A histidine sits partway along a helix in this target, a bacterial GIY-YIG nuclease family protein. Its ring can donate a hydrogen bond, accept one or stack against another ring, and its neighbors include two arginines, a leucine and a pair of aromatics. What kind of antibody surface suits such a mixed patch?

The target sequence is: MWYVYILENQVAHFYVGVTKDVLARLQQHNEGSVSSTKSRRPWKIRTYVGFDNELRARHFESYLKSGSGRAFQKRHF

The starting antibody variable domains are: VH: QVQLVESGGGVVQPGRSLRLSCAASGFTFEDYFMHWIRQSPGKGLEWVAIILTDPDFTYYADSVKGRFTISRDNSKNTLYLQMNSLRAEDTAVYYCAKNSFYPDDLDILIDVWGQGTTVTVSS VL: DIQMTQSPSTLSTSVGDRVTITCRASQSISSYLAWYQQKPGKAPKLLIYKASSLQSGVPSRFSGSGSGTEFTLTISSLQPDDFATYYCQQDEDFFTFGQGTKLEIK

Backbone model:
Amino acid sequence: MWYVYILENQVAHFYVGVTKDVLARLQQHNEGSVSSTKSRRPWKIRTYVGFDNELRARHFESYLKSGSGRAFQKRHF
Amino acid sequence: QVQLVESGGGVVQPGRSLRLSCAASGFTFEDYFMHWIRQSPGKGLEWVAIILTDPDFTYYADSVKGRFTISRDNSKNTLYLQMNSLRAEDTAVYYCAKNSFYPDDLDILIDVWGQGTTVTVSS
Amino acid sequence: DIQMTQSPSTLSTSVGDRVTITCRASQSISSYLAWYQQKPGKAPKLLIYKASSLQSGVPSRFSGSGSGTEFTLTISSLQPDDFATYYCQQDEDFFTFGQGTKLEIK
Repeated sequence: MWYVYILENQVAHFYVGVTKDVLARLQQHNEGSVSSTKSRRPWKIRTYVGFDNELRARHFESYLKSGSGRAFQKRHF
Repeated sequence: QVQLVESGGGVVQPGRSLRLSCAASGFTFEDYFMHWIRQSPGKGLEWVAIILTDPDFTYYADSVKGRFTISRDNSKNTLYLQMNSLRAEDTAVYYCAKNSFYPDDLDILIDVWGQGTTVTVSS
Repeated sequence: DIQMTQSPSTLSTSVGDRVTITCRASQSISSYLAWYQQKPGKAPKLLIYKASSLQSGVPSRFSGSGSGTEFTLTISSLQPDDFATYYCQQDEDFFTFGQGTKLEIK
């Protein structure tokens, strides 16, 4: 199972990623092991969606990072 | 309007290398996954490789894994295929292709193809 | 690895005929199937995606149906422009193509 996850920090910044283990990945973000997110810690899980196919998970991640996907997130998540 | 133009094909000896290029226009290249697909009389249509919008994510057919490298330069709207250790079985027309981006259905769908460039691997 | 088998390999037909081409997957692909048309010397052109969805700009005489392992492409009234080779392709687990069906004038 491949998970597309959305993290949120205290000032409503969001981060989108893909993982096989959401809780383990959240811990990595909050430990400061991920350079792109360490300066804006702490993070919490806002949403995650499971896919049985890696490419479909990566497609959804790519969509969520687009302009249309950011609008979708604001409307539905 | 969407245009994909492949180049770099030719005749090469087995064991040699060749680099294919694909010039893209008519869409925001960096927002789309891109493919290479090949067609030969012996094996018909065969998917070769995909590169995602993050260029670090690449996937290959088993028949080319370890020999071929897909890459992209988003600043030049160009897709590449580096083909090393070429074999007679690699003789084909090579197509550059665009993946669709339909937010509503999230399918991985090959929707637009270039006209192809011919690679012949022959002694 | 999901194998795609088309039938027939060649079909001789006349303008105005109803044409049916079949595609079978070696395992269930749900509805993750596309149909392409290819004319000599040209690249394939997408006709149908998700088994039954018509691509923009494709004539309504083309239709697709099926799910699981059995799929069909139908041309309701064949036109001169429809003589070509047709391929199915699965996208459930990466990508594989059928061997093609050549549609020839009788």

All structures and binding effects here are computed, and only experiments could confirm them. Each step is compared with the reference, the best design so far, and its substitutions are kept only if it improves on that design. Numbering runs sequentially along each chain, and residues without a heavy-chain or light-chain label belong to the target.

## Step 1: Larger rings in CDR-H3

What do heavy-chain L106F+I108W do? The starting antibody has no reliable pose, so neither original side chain has a known partner.

Prediction: The pair is expected to reduce affinity. The pose remains uncertain, and there are no contacts to explain why.

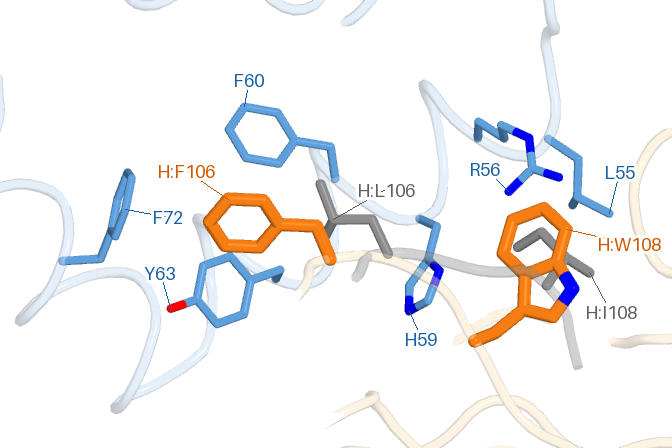
Heavy-chain L106F+I108W near target Leu55, Arg56, His59, Phe60 and Tyr63, with old side chains gray, new ones orange and target residues blue. Each close-up shows one of several predicted models, with close polar atoms joined by dashes; only those that persist from model to model count as bonds in the text.

## Step 2: A charge and two leucines

How does CDR-H3 respond to heavy-chain S100R+F101L+P103L? None of the three original residues can yet be placed against the target.

Prediction: Modelled affinity stays about the same. The antibody still finds no convincing position, and the start remains the reference.

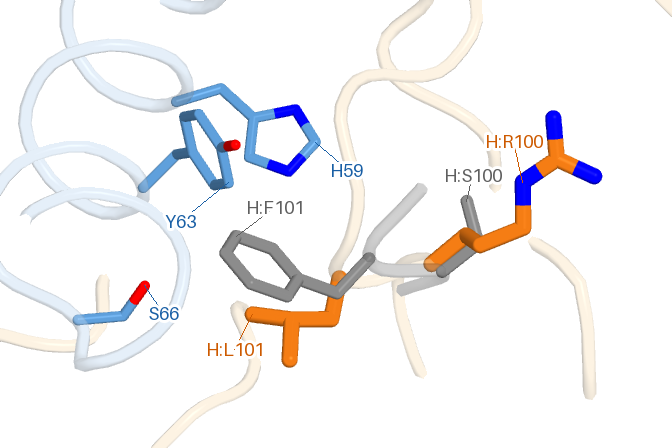
Heavy-chain S100R and F101L with target His59, Tyr63 and Ser66.

## Step 3: Trimming three loops

What about heavy-chain F101V with light-chain Y32L+D91T? These replace two rings and an acid, all without established contacts.

Prediction: The modelled interaction gets weaker. With the pose still unresolved, the cause is unclear.

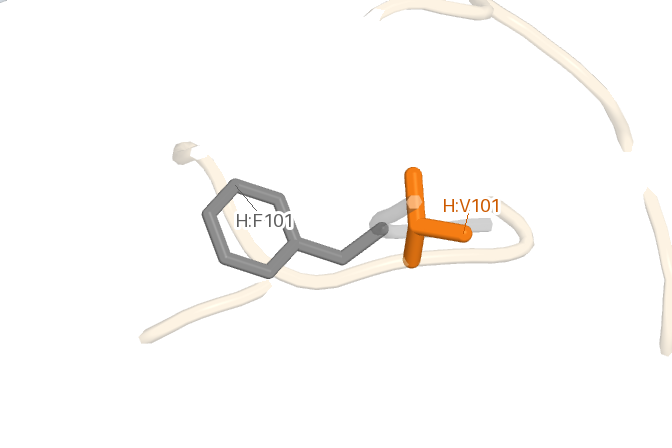
Heavy-chain F101V, with the old antibody laid onto the new pose and no target residue close enough to draw.

## Step 4: A ring and an amide

What happens with heavy-chain L106F plus light-chain D93N? Neither the leucine nor the aspartate has a defined partner.

Prediction: This combination is computed to be favorable and becomes the reference. A credible pose appears, with heavy-chain Phe106 lying against target His59, Phe60 and Tyr63 and making a backbone hydrogen bond to His59. Light-chain Asn93 only grazes Asn53. A phenyl ring plausibly suits this aromatic patch, but L106F was also in the unfavorable step 1, so it cannot take sole credit.

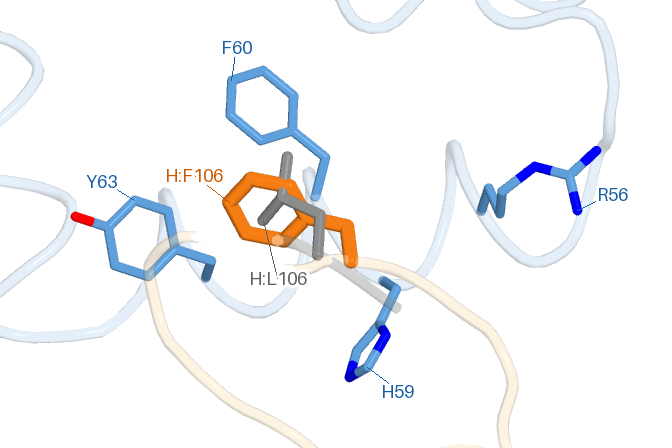
Heavy-chain L106F with target Arg56, His59, Phe60 and Tyr63.

## Step 5: Reversing a charge

What does light-chain D91R do? The aspartate has a backbone hydrogen bond with target Arg56.

Prediction: The substitution is expected to enhance affinity and is kept. The new arginine has no lasting target contact, but light-chain Tyr32 gains a hydrogen bond to Arg56. The benefit may be indirect, arising from how the neighboring loops settle.

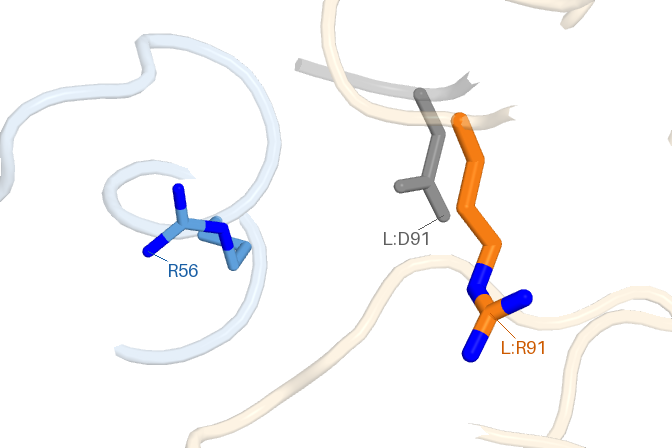
Light-chain D91R with target Arg56.

## Step 6: Acid to aromatic in CDR-L3

How does light-chain E92Y fare? The glutamate forms a salt bridge with target Arg56 and a backbone hydrogen bond with Asn53.

Prediction: The change is computed to be unfavorable. Tyrosine preserves the backbone bond, and heavy-chain Phe101 picks up contact with His59, but the salt bridge disappears. In this setting, the charge pair seems worth more than the added packing.

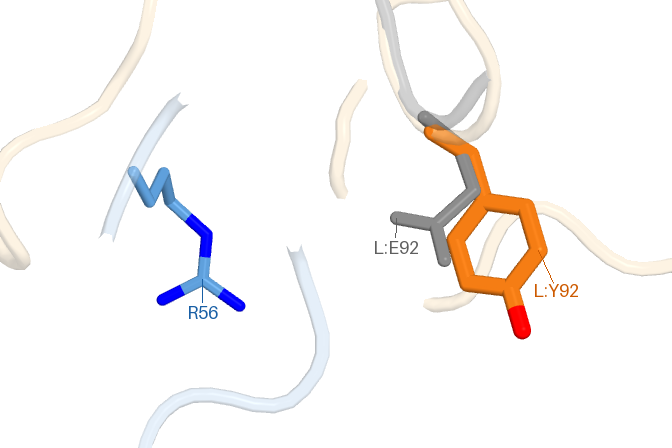
Light-chain E92Y with target Arg56.

## Step 7: The edge of the interface

Do heavy-chain D31E+Y102L matter? The aspartate just brushes target Ser62, and the tyrosine has no consistent contact.

Prediction: Expected affinity is essentially unchanged, so the reference stands. Neither replacement engages the target, which probably explains the indifference.

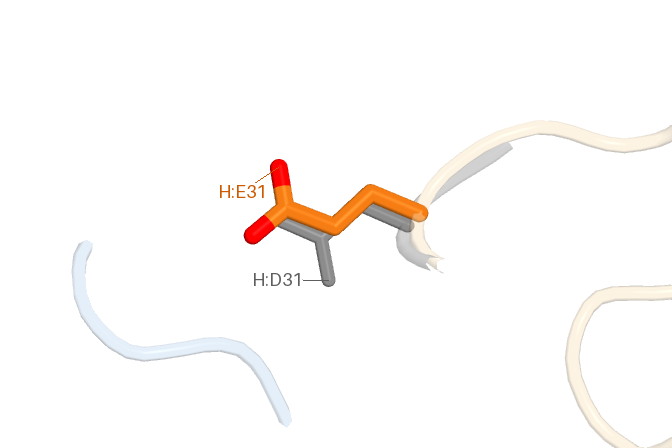
Heavy-chain D31E, with no target residue near enough to show.

## Step 8: An acid beside the histidine

What follows from heavy-chain N99D? The asparagine makes only glancing contact with target His59.

Prediction: The modelled interaction weakens. The aspartate does hydrogen-bond to His59 and pack against it, while heavy-chain Phe101 and Pro103 gain contacts with His59 and Tyr63, respectively. However, heavy-chain Phe106 loses its hold on His59, and heavy-chain Thr53 loses a hydrogen bond to Ser62. Here the rearrangement apparently costs more than it returns.

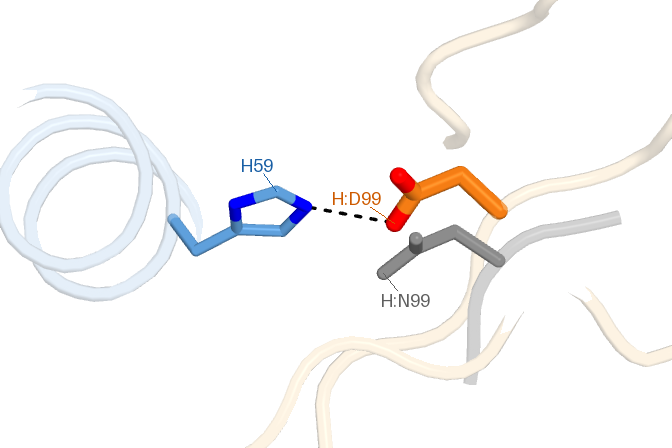
Heavy-chain N99D with target His59.

## Step 9: Changing rings along the helix

What is the effect of heavy-chain F33H+L52F? The phenylalanine rests on target Arg58, His59 and Ser62, and the leucine on Arg58.

Prediction: Affinity is expected to fall. Heavy-chain His33 hydrogen-bonds to His59 but covers only that residue, while heavy-chain Phe52 spreads over Leu55, Arg58 and His59. The same heavy-chain Thr53 and Phe106 contacts vanish as in step 8, suggesting that the new rings displace useful interactions.

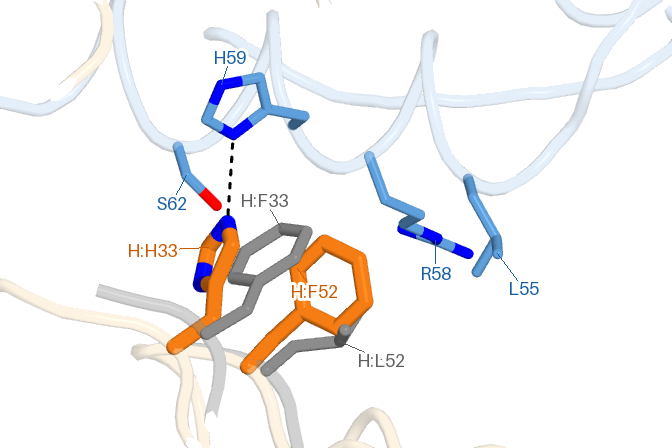
Heavy-chain F33H+L52F with target Leu55, Arg58, His59 and Ser62.

## Step 10: Two smaller side chains

What do heavy-chain Y59A+F106V do? The tyrosine hydrogen-bonds to target Glu54 and packs against it and Leu55. The phenylalanine contacts His59, Phe60 and Tyr63.

Prediction: The pair is computed to be strongly unfavorable, and the pose is no longer trustworthy. Alanine and valine probably cannot fill the space of two rings, though the individual costs are unknown.

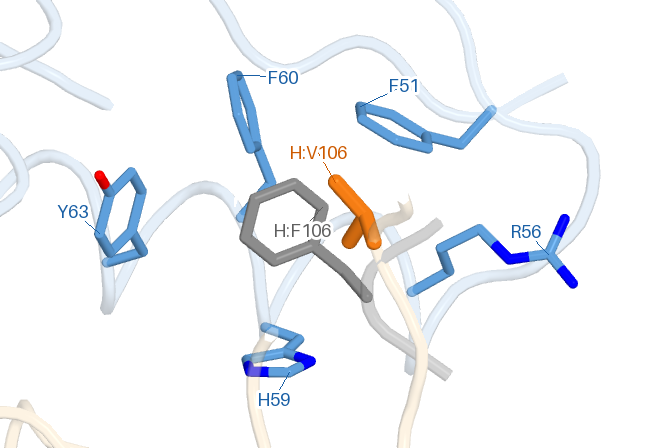
Heavy-chain F106V with target Phe51, Arg56, His59, Phe60 and Tyr63.

## Step 11: An aspartate and a serine

How does heavy-chain N99D fare alongside light-chain R91S? The asparagine barely reaches target His59, and the arginine has no stable target partner.

Prediction: The modelled interaction gets stronger, and both substitutions are kept. Heavy-chain Asp99 again bonds to His59, and light-chain Ser91 makes a backbone hydrogen bond with Arg56. Heavy-chain Ile50 now meets Leu55, and heavy-chain Phe101 meets His59 and Phe60, although the losses of step 8 recur.

Only the serine distinguishes this design from that one. Perhaps a small, neutral residue lets the light chain approach Arg56 in the arrangement that the aspartate favors.

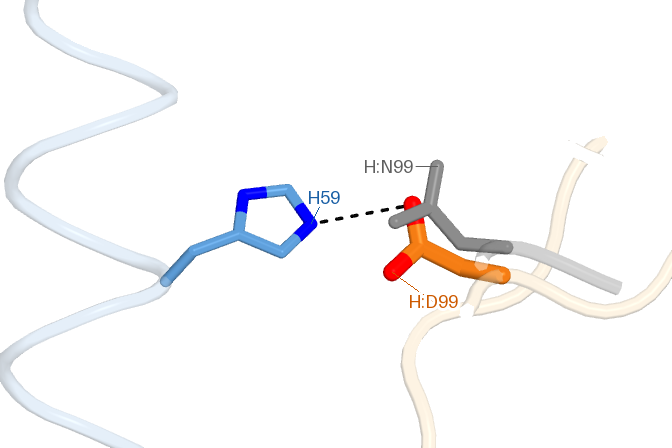
Heavy-chain N99D with target His59.

## Step 12: CDR-H2 and CDR-L3 together

What about heavy-chain P55G+F57W with light-chain E92Y? The proline has no regular target contact, and the phenylalanine lies against Arg58. The glutamate keeps its backbone bond to Asn53, but now sits near the like-charged Asp52, without its earlier salt bridge.

Prediction: The trio is expected to enhance affinity and becomes the reference. Heavy-chain Trp57 packs against Glu54 and Arg58 and hydrogen-bonds to Glu54, which heavy-chain Tyr59 largely releases. Heavy-chain Ile50 lets go of Leu55, and heavy-chain Gly55 stays clear of the target. Light-chain Tyr92 hydrogen-bonds to Asp52, with backbone bonds to Asn53 and Arg56.

Unlike in step 6, E92Y removes a likely repulsion and has no salt bridge to sacrifice. That may help, although the three contributions cannot be separated.

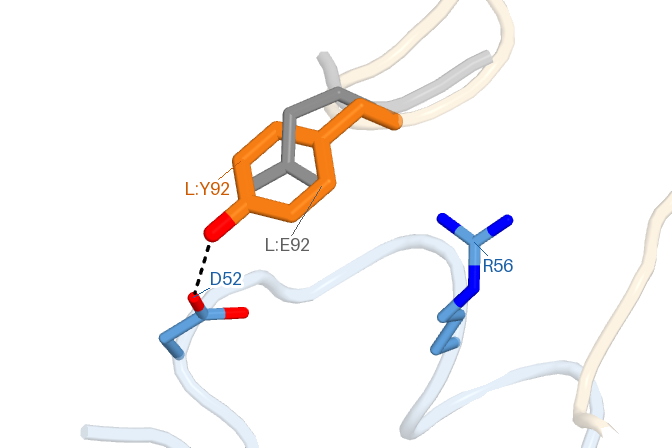
Light-chain E92Y with target Asp52 and Arg56.

## Step 13: Paring back three contacts

What happens with heavy-chain F33L+I108T and light-chain Y92F? The phenylalanine covers target Arg58, His59 and Ser62, and the isoleucine covers Leu55, Arg56 and His59. The tyrosine bonds to Asp52, Asn53 and Arg56.

Prediction: Together they are expected to reduce affinity. Heavy-chain Leu33 retains only His59, heavy-chain Thr108 hardly reaches the helix, and light-chain Phe92 keeps just the Asn53 backbone bond. Gains elsewhere, including a salt bridge from heavy-chain Asp54 to Lys65, apparently cannot offset the thinner packing and missing hydroxyl.

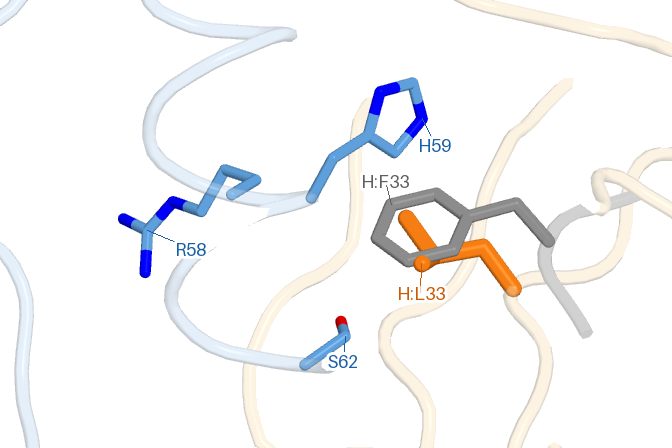
Heavy-chain F33L with target Arg58, His59 and Ser62.

## Step 14: Moving a hydroxyl

How do heavy-chain Y59F+F101S compare? The tyrosine now only skims target Glu54, while the phenylalanine nestles against His59, Phe60 and Tyr63.

Prediction: The modelled interaction gets much weaker, and no dependable pose remains. Losing the well-packed phenyl ring is the likelier cause, though neither substitution is tested alone.

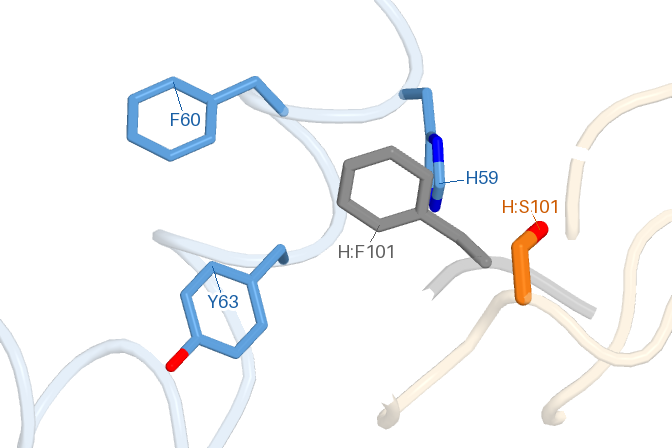
Heavy-chain F101S with target His59, Phe60 and Tyr63.

## Step 15: A ring and an acid

What do heavy-chain L52F+I108D bring? The leucine touches target Arg58, and the isoleucine sits on Leu55, Arg56 and His59.

Prediction: A large drop in affinity is expected. Heavy-chain Phe52 contacts Arg58, His59 and Ser62. Heavy-chain Asp108 hydrogen-bonds to His59 but gives up the isoleucine's packing, and the hydrogen bonds from heavy-chain Asp99 and Trp57 are lost. A charge probably fits poorly in this hydrophobic spot, and the added ring may crowd its neighbors.

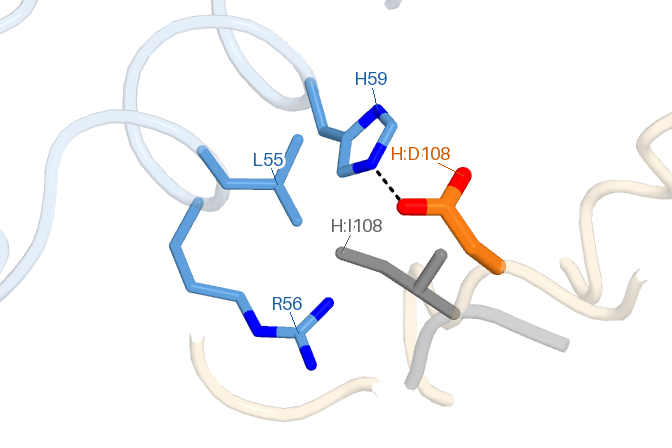
Heavy-chain I108D with target Leu55, Arg56 and His59.

## Step 16: Redistributing bulk in CDR-H3

What results from heavy-chain F101P+F106G+I108Y? The first phenylalanine contacts target His59, Phe60 and Tyr63. The second contacts Phe51 and Phe60, with a backbone bond to Arg56, and the isoleucine touches Leu55, Arg56 and His59.

Prediction: This set is computed to be highly unfavorable, and the pose becomes uncertain. One new tyrosine presumably cannot replace three fitted side chains, and proline and glycine may also reshape the loop.

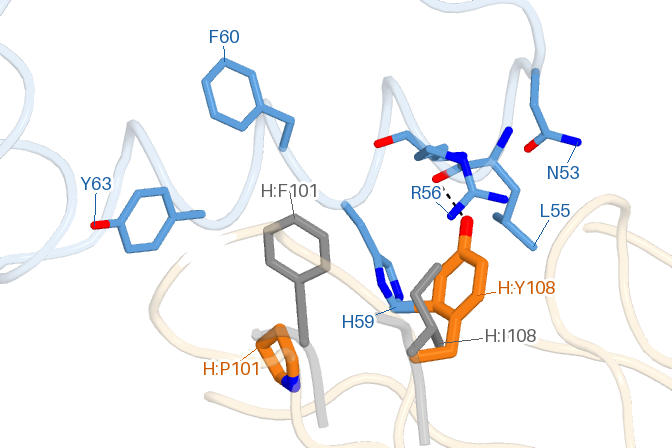
Heavy-chain F101P and I108Y with target Asn53, Leu55, Arg56, His59, Phe60 and Tyr63.

## Step 17: A glycine and two threonines

What do heavy-chain L52G+D107T+L109T do? The first leucine leans on target Arg58, the aspartate grazes Arg56, and the second leucine has no persistent contact.

Prediction: The modelled interaction strengthens, and all three are kept. None of the new residues steadily touches the target, but heavy-chain Phe106 gains packing against Arg56. The loops may settle more comfortably, although the contacts explain little of the gain.

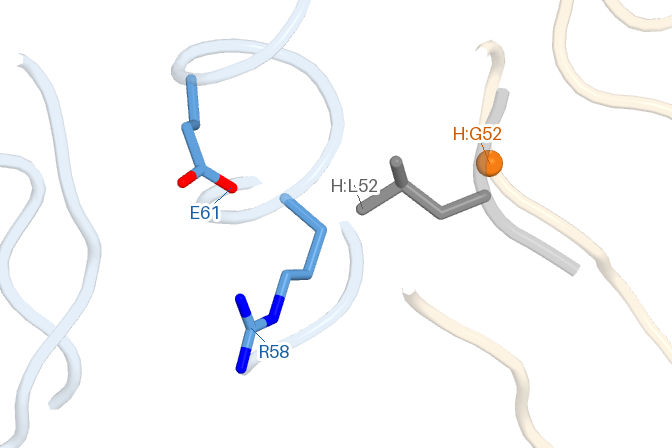
Heavy-chain L52G with target Arg58 and Glu61.

## What the target favors

The step 17 design is the best overall, with a confidently modelled interface and far better predicted binding than the start. It carries heavy-chain L52G+P55G+F57W+N99D+L106F+D107T+L109T and light-chain D91S+E92Y+D93N.

Its sequences are: VH: QVQLVESGGGVVQPGRSLRLSCAASGFTFEDYFMHWIRQSPGKGLEWVAIIGTDGDWTYYADSVKGRFTISRDNSKNTLYLQMNSLRAEDTAVYYCAKDSFYPDDFTITIDVWGQGTTVTVSS VL: DIQMTQSPSTLSTSVGDRVTITCRASQSISSYLAWYQQKPGKAPKLLIYKASSLQSGVPSRFSGSGSGTEFTLTISSLQPDDFATYYCQQSYNFFTFGQGTKLEIK

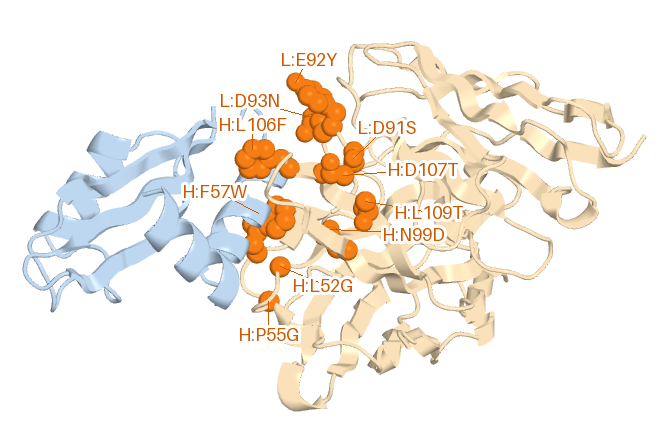
The final complex, with the target pale blue, the antibody pale orange and side chains that differ from the start as orange spheres.

The predictions favor a hydrophobic surround for target His59, supplied by heavy-chain Phe33, Phe101 and Ile108, with a hydrogen bond from heavy-chain Asp99. That aspartate is favorable with serine at light-chain 91, but not with arginine. The target's aromatic patch of Phe51, Phe60 and Tyr63 suits rings at heavy-chain 101 and 106, supported by heavy-chain Pro103. Light-chain Phe94 and Phe95 cover Leu55.

Around this core, the models favor neutral hydrogen-bonding partners. Heavy-chain Trp57 meets Glu54, heavy-chain Thr53 meets Ser62, and light-chain Tyr92 meets Asp52. Target Arg56 takes backbone bonds from light-chain Ser91 and Tyr92 and heavy-chain Phe106, plus packing from light-chain Tyr32.

The predictions argue against shrinking the central rings, making heavy-chain 108 polar or enlarging heavy-chain 52, although all of these were tried only in combinations. They also discourage chasing a hydrogen bond to His59 at the expense of the packing around it.